Client: The target is peptidase inhibitor I78, with this sequence: MMHRSLTVLLLAIGVSACATMQPPPEPAGPCAVTEPVKMRWAGAKFKLRDRDAVRHDAQARIARVLRPGDPATMDFRPERLNIMVDDFGQITDLTCG

The starting design is a 63-residue minibinder: SEAERLRRAYLRPIRAVIEEARREGRPTAEGLDRVKGLLFDMLINDLIPAEELEAIVGEYRAA

In silico complex, binder last:
């Protein structure tokens, strides 16, 4: 008893729709430092090549890097991420302003 | 390489500040800030490891 049935593997139904490899759109803001963002970056070694990734995670349109003893600007910008970094390159704080 | 050229370009002014402190027999807060700023720029651009940065800061303070 041999059935020559159509061997159609319909197991491909559960495909993930990861079809786009485009860069994400620029964040609209305002800057927000959520707990997931803090957990990802606080204490990490900061490299300049990572600035845009940190900025994007915080939904910030701009970012600046601040060292210990840098004069704080008197302006407040709700779209700006402040990446505070110690003398040894570790991120010590992330704030909006 | 470009990385080696950039590293040398940063280290030259750093060494000049250290040598000035040695000639004058004391480091200054302004000199330390300049050394640390140049070293920070090197660090975030992968031009210096953190342990070498720490050693250079110690060298300035011991001048």
């Amino acid at each position: 008893m041999m059935h020559r049935s159509l061997t159609v593997l319909l197991l491909a139904i559960g495909v993930s729709a990861c079809a786009t490899m485009q860069p994400p759109p620029e964040p609209a803001g305002p800057c927000a430092v959520t707990e997931p963002v803090k957990m990802r970056w606080a204490g990490a070694k900061f490299k300049l090549r990572d600035r845009d990734a940190v900025r994007h995670d915080a939904q910030a349109r701009i970012a600046r890097v601040l060292r210990p003893g840098d004069p704080a600007t008197m302006d407040f910008r709700p779209e700006r991420l402040n990446i505070m970094v110690d003398d040894f390159g570790q991120i010590t704080d992330l704030t909006c302003g | 390489s470009e990385a080696e050229r950039l590293r040398r370009a940063y280290l030259r002014p750093i060494r000049a500040v250290i040598e000035e402190a040695r000639r004058e027999g004391r480091p200054t807060a302004e000199g330390l800030d300049r050394v640390k700023g140049l070293l920070f720029d090197m660090l975030i651009n992968d031009l210096i490891p953190a342990e070498e940065l720490e050693a250079i800061v110690g060298e300035y303070r011991a001048a």

How does it sit on the target?

Consultant: All the structures and outcomes here are computed, and none comes from an experiment. The binder leans mainly on its second helix. There, Lys36 forms a salt bridge with target Asp87, and Phe40 lies against target Val65, Arg67 and Val85. Binder Leu43 touches target Phe88, and its backbone hydrogen-bonds to target Lys47. Binder Ile44 nestles against target Phe46 and Leu48, sharing a backbone-to-backbone hydrogen bond with the latter.

In the following loop, binder Asp46 pairs with target Lys47 and Arg49. From the third helix, Leu53 and Glu54 also reach target Phe88.

Client: What does K36N do to the binder?

Consultant: It is predicted to weaken binding. Lys36 rests against target Asp87 and complements its charge, while the asparagine candidate cannot be placed reliably on the target. A shorter, neutral side chain probably forfeits that attraction, so the starting sequence remains the working design.

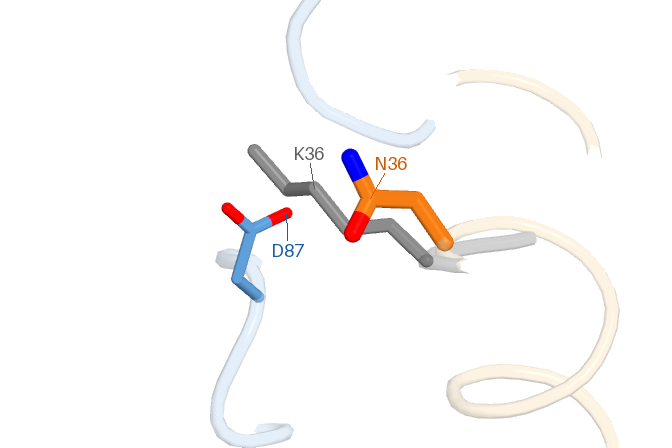
K36N is overlaid on the earlier pose near target Asp87, with the old side chain in gray, the new one in orange and target residues in blue. Each close-up shows one of several predicted models, with close polar atoms joined by dashes; the text goes by what most predictions agree on, which may be fewer bonds.

Client: And N45R, at the end of the second helix?

Consultant: Predicted binding is improved. Asn45 only grazes target Leu48, whereas arginine settles against it. The long hydrocarbon stem of arginine likely offers the leucine a nonpolar surface that asparagine lacks. N45R enters the working design.

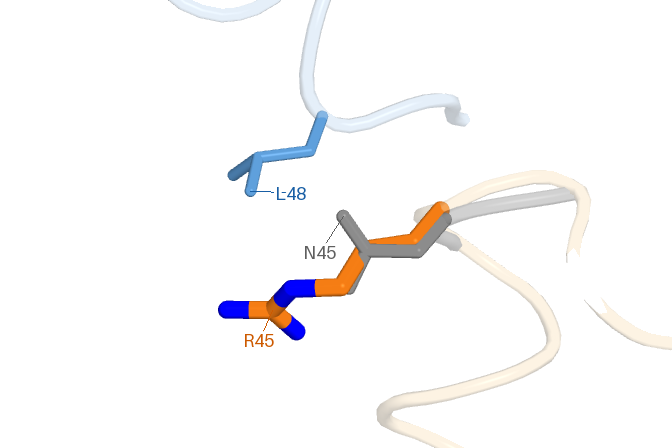
N45R is shown beside target Leu48.

Client: What about F40V together with I44F?

Consultant: The pair is predicted to be severely damaging and is set aside. The original residues cover the target's hydrophobic surface at Val65, Val85, Phe46 and Leu48, and no convincing complex emerges with their replacements. Shrinking one side chain while enlarging the other may spoil the fit, but this candidate cannot apportion the blame.

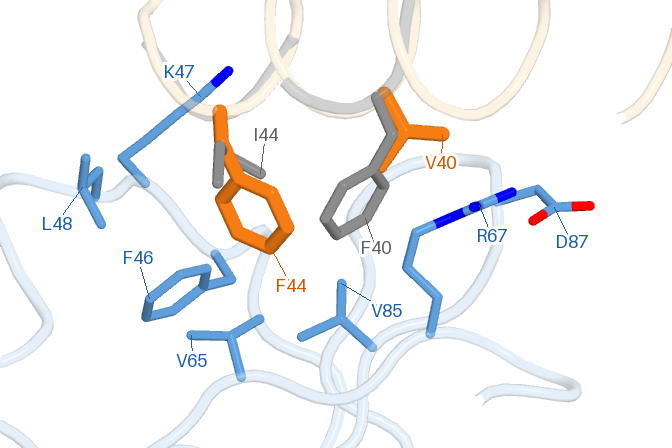
F40V and I44F are overlaid on the earlier pose near target Phe46, Leu48, Val65, Arg67 and Val85.

Client: How does D46E fare in the loop?

Consultant: It is favored by the calculation and carried forward. Glutamate keeps the salt bridge to target Arg49 and the contact with target Lys47, and now also lies along Arg49. However, Lys47 loses its salt bridge to this position and its hydrogen bond to the backbone of binder Leu43. The longer acid may reach the arginine more comfortably, though the contacts alone do not clearly explain the gain.

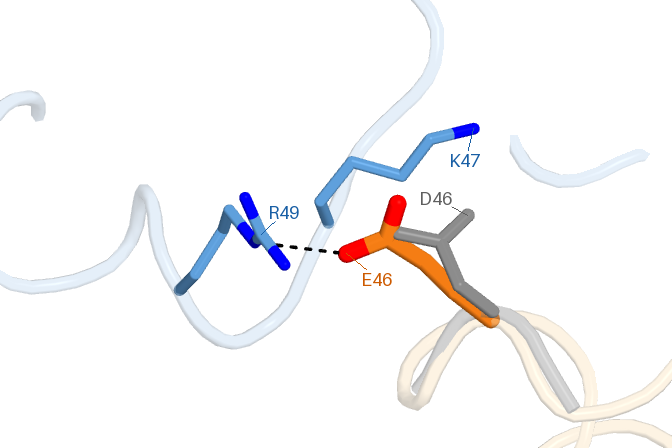
D46E appears with target Lys47 and Arg49.

Client: What happens with K36E?

Consultant: Predicted binding is greatly reduced. The calculation no longer settles on a bound arrangement. Replacing the partner of target Asp87 with another acid presumably turns attraction into repulsion, which would fit a heavier penalty than neutral asparagine incurs. Lys36 stays.

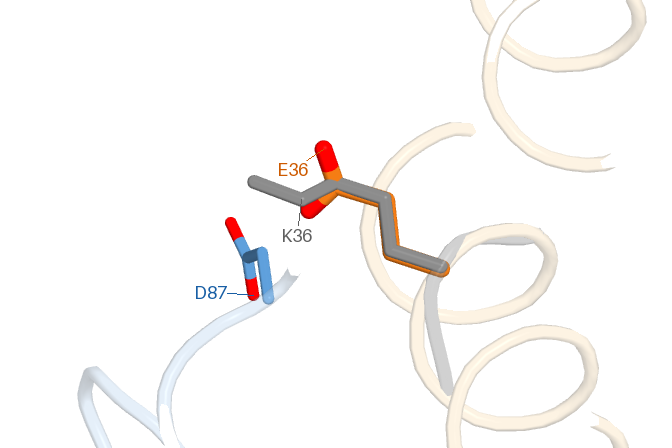
K36E is superimposed on the earlier pose beside target Asp87.

Client: And F40M?

Consultant: This is predicted to weaken binding sharply, so Phe40 is retained. Its ring spans target Val65, Arg67 and Val85, while the methionine candidate's placement is uncertain. Methionine is hydrophobic too, but its thin, flexible chain may be a poor stand-in for a broad, flat ring.

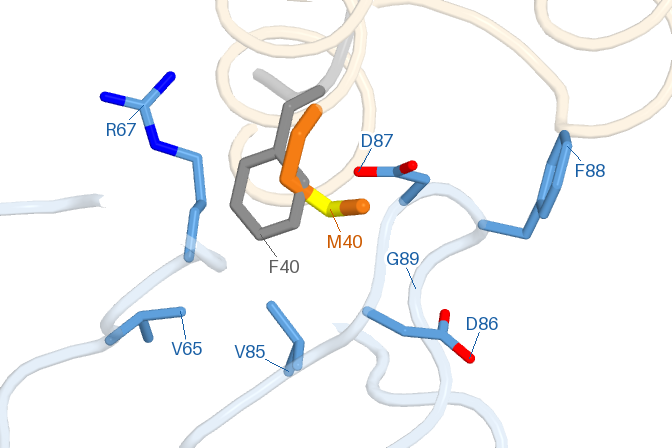
F40M is shown among target residues including Val65, Arg67 and Val85.

Client: What does I44F do by itself?

Consultant: It is strongly disfavored by the calculation, even without F40V, and is dropped. Ile44 fits against target Phe46 and Leu48 where the backbones hydrogen-bond, and phenylalanine leaves no dependable model of the complex. The larger ring may crowd that close approach.

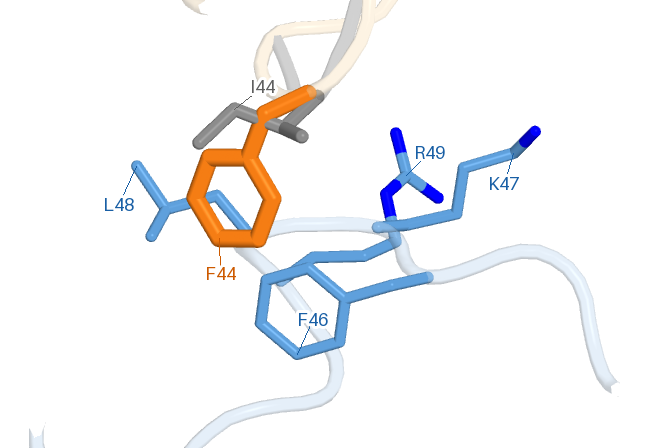
I44F is overlaid on the earlier pose near target Phe46, Lys47, Leu48 and Arg49.

Client: How about G37D, in the second helix?

Consultant: It is predicted to be tolerated, with binding essentially unchanged. Glycine hardly reaches target Arg67, whereas aspartate forms a salt bridge with it. The cost of drawing those charges away from water may cancel the benefit, so an added contact need not be a gain. The working design keeps Gly37.

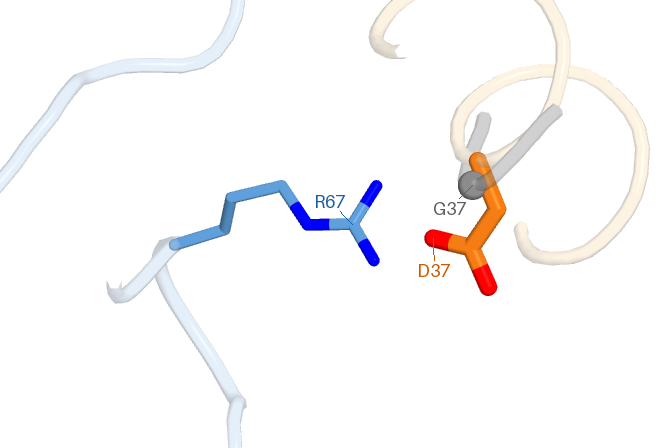
G37D is drawn next to target Arg67.

Client: What comes of L43N?

Consultant: Predicted binding is reduced. Leucine lies against target Phe88, while asparagine instead hydrogen-bonds to that residue's backbone and to target Lys47. Elsewhere, binder Asp33 gains a salt bridge with target Arg67, and binder Lys36 tucks against target Asp87. These additions apparently do not repay the lost hydrophobic contact, and Leu43 remains.

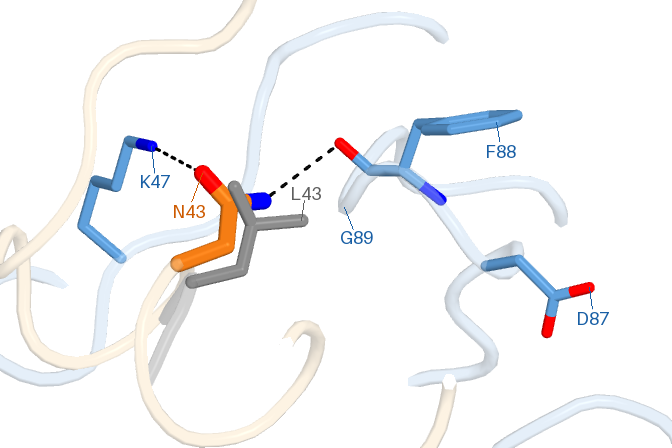
L43N appears with target Lys47, Asp87, Phe88 and Gly89.

Client: And F40Y?

Consultant: The calculation heavily disfavors it, and it is not kept. Tyrosine adds only a hydroxyl, yet the binder has no trustworthy position on the target. The site formed by target Val65, Arg67 and Val85 may lack room or a hydrogen-bond partner for that group. Together with methionine, this suggests that both shape and nonpolar character matter.

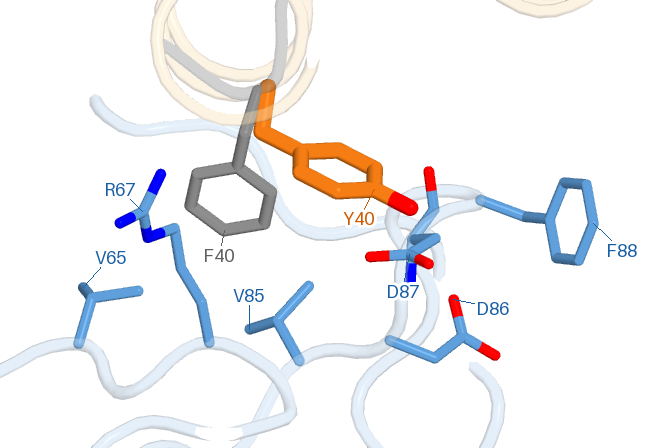
F40Y is laid over the earlier pose near target residues including Val65, Arg67 and Val85.

Client: What is the outcome for I44Q?

Consultant: It is predicted to be very damaging, so Ile44 stays. Glutamine would bring a polar amide to where isoleucine meets target Phe46 and Leu48, and the resulting complex is poorly defined. Since phenylalanine also fares badly, the site seems to need a side chain that is both hydrophobic and compact.

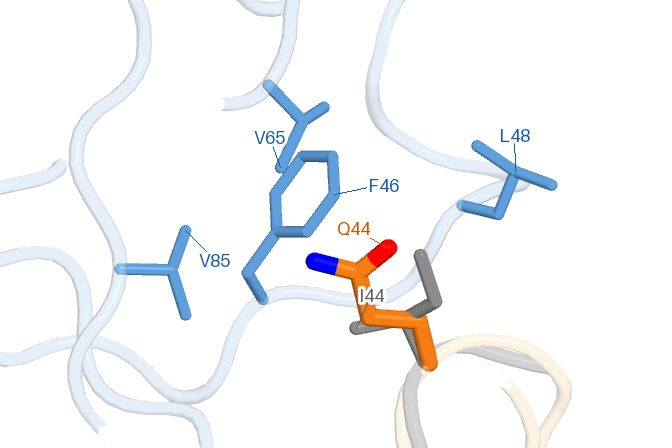
I44Q is overlaid on the earlier pose near target Phe46, Leu48, Val65 and Val85.

Client: What about L53A with E54K, in the third helix?

Consultant: Together they are predicted to strengthen binding, and both join the working design. Before these substitutions, Leu53 only brushes target Asp87, and Glu54 touches target Phe88. Afterwards, binder Ala53, Lys54 and Val57 all gather against Phe88, and binder Lys36 rests against Asp87. Alanine may let the helix move closer, and lysine may suit the nearby acidic target residues better than glutamate does. Neither substitution can be credited alone.

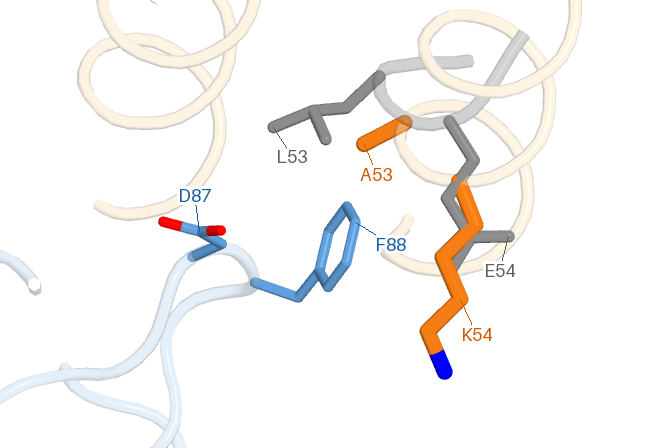
L53A and E54K are shown with target Asp87 and Phe88.

Client: How do L43G and K54M do together?

Consultant: Predicted binding falls steeply, and neither is adopted. Met54 still meets target Phe88 as lysine does, but Gly43 has no lasting contact with the target, and binder Val57 loses touch with that ring. Removing the leucine side chain is a plausible cause, especially as glycine also tends to destabilize helices, though the two effects are not separated.

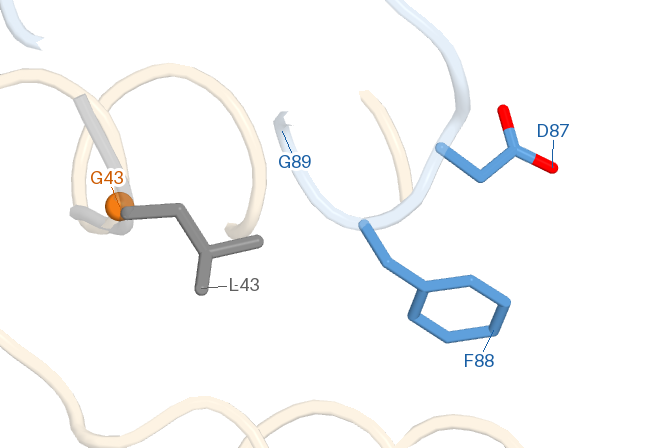
L43G is drawn with target Asp87, Phe88 and Gly89.

Client: And L43P with A50S?

Consultant: This candidate is strongly disfavored by the calculation and left behind. In the working design, Leu43 presses against target Phe88 and Ala50 just skims it, but with both replaced no credible binding mode appears. Proline could distort the second helix, although a contribution from serine in the third cannot be excluded.

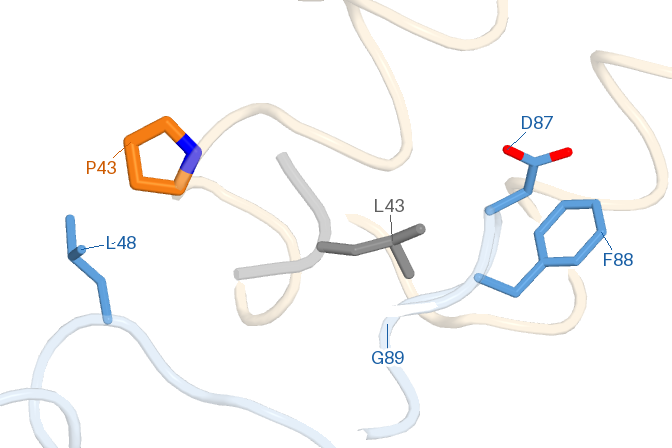
L43P is superimposed on the earlier pose near target Leu48, Asp87, Phe88 and Gly89.

Client: What does L43K do?

Consultant: It is predicted to weaken binding greatly, so leucine is kept. Lysine trades the contact with target Phe88 for a hydrogen bond to the backbone of target Asp87. Binder Ala53 and Lys54 also come away from Phe88, and binder Lys36 no longer nestles against Asp87. As with asparagine, a polar bond seems a poor exchange for covering the ring.

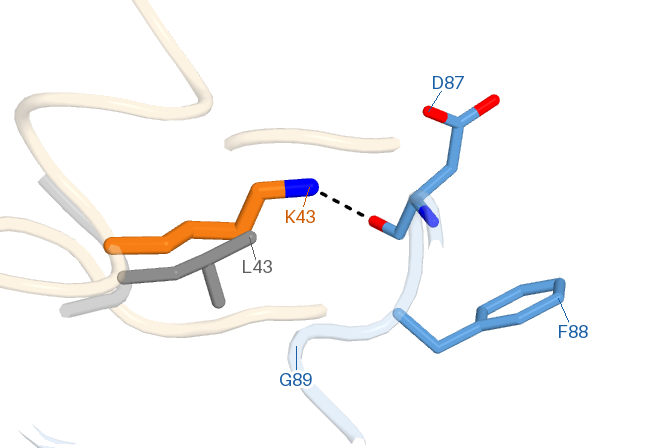
L43K appears beside target Asp87, Phe88 and Gly89.

Client: How about E46I?

Consultant: Predicted binding is much reduced, and Glu46 stays. Isoleucine still touches target Lys47 but cannot form glutamate's salt bridge with target Arg49. Aspartate makes that bridge too, which suggests that this basic patch needs a negative charge opposite it.

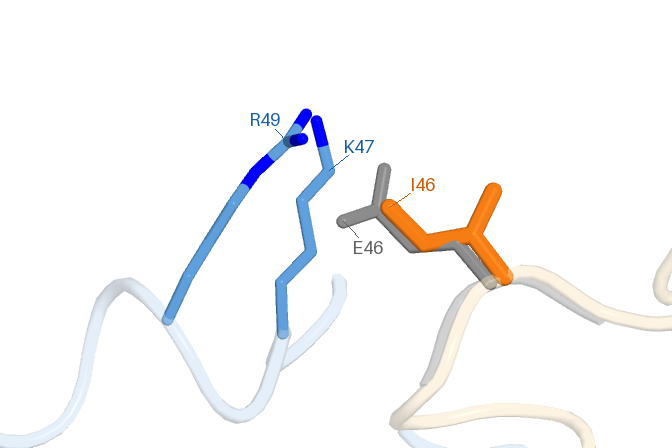
E46I is shown with target Lys47 and Arg49.

Client: Which candidate ranks highest overall?

Consultant: It is the one carrying N45R, D46E, L53A and E54K. Its predicted binding is far better than the starting design's, and its interface is modelled with confidence.

Its sequence is: SEAERLRRAYLRPIRAVIEEARREGRPTAEGLDRVKGLLFDMLIRELIPAEEAKAIVGEYRAA

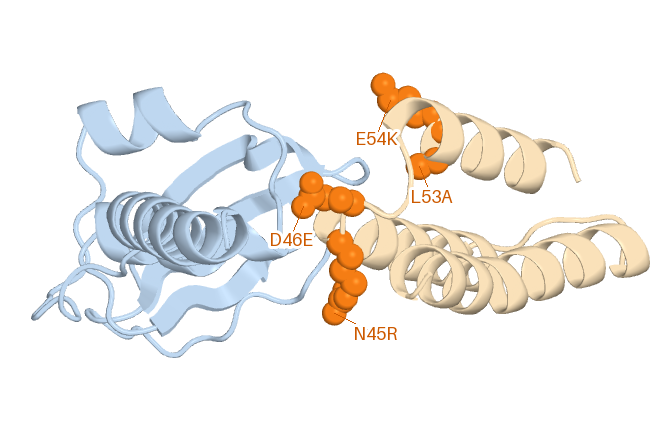
The whole final complex has the target in pale blue and the binder in pale orange, with side chains that differ from the start as orange spheres.

Client: So what does this target want from a binder?

Consultant: The predictions favor a closely fitted hydrophobic center on the binder's second helix: phenylalanine at 40 against target Val65, Arg67 and Val85, leucine at 43 against target Phe88, and compact isoleucine at 44 against target Phe46 and Leu48. On either side they favor complementary charges, with binder Lys36 facing target Asp87 and an acid at 46, preferably glutamate, facing target Arg49. They also favor binder Arg45 reaching target Leu48, and the binder's Ala53 and Lys54 combination joining Val57 around target Phe88.

The calculation argues against removing or reversing the charge at binder position 36, losing the acid at 46, replacing the plain ring at 40, or adding bulk or polarity at 44. At 43 it disfavors polar side chains, and probably glycine and proline, even when a replacement brings new hydrogen bonds.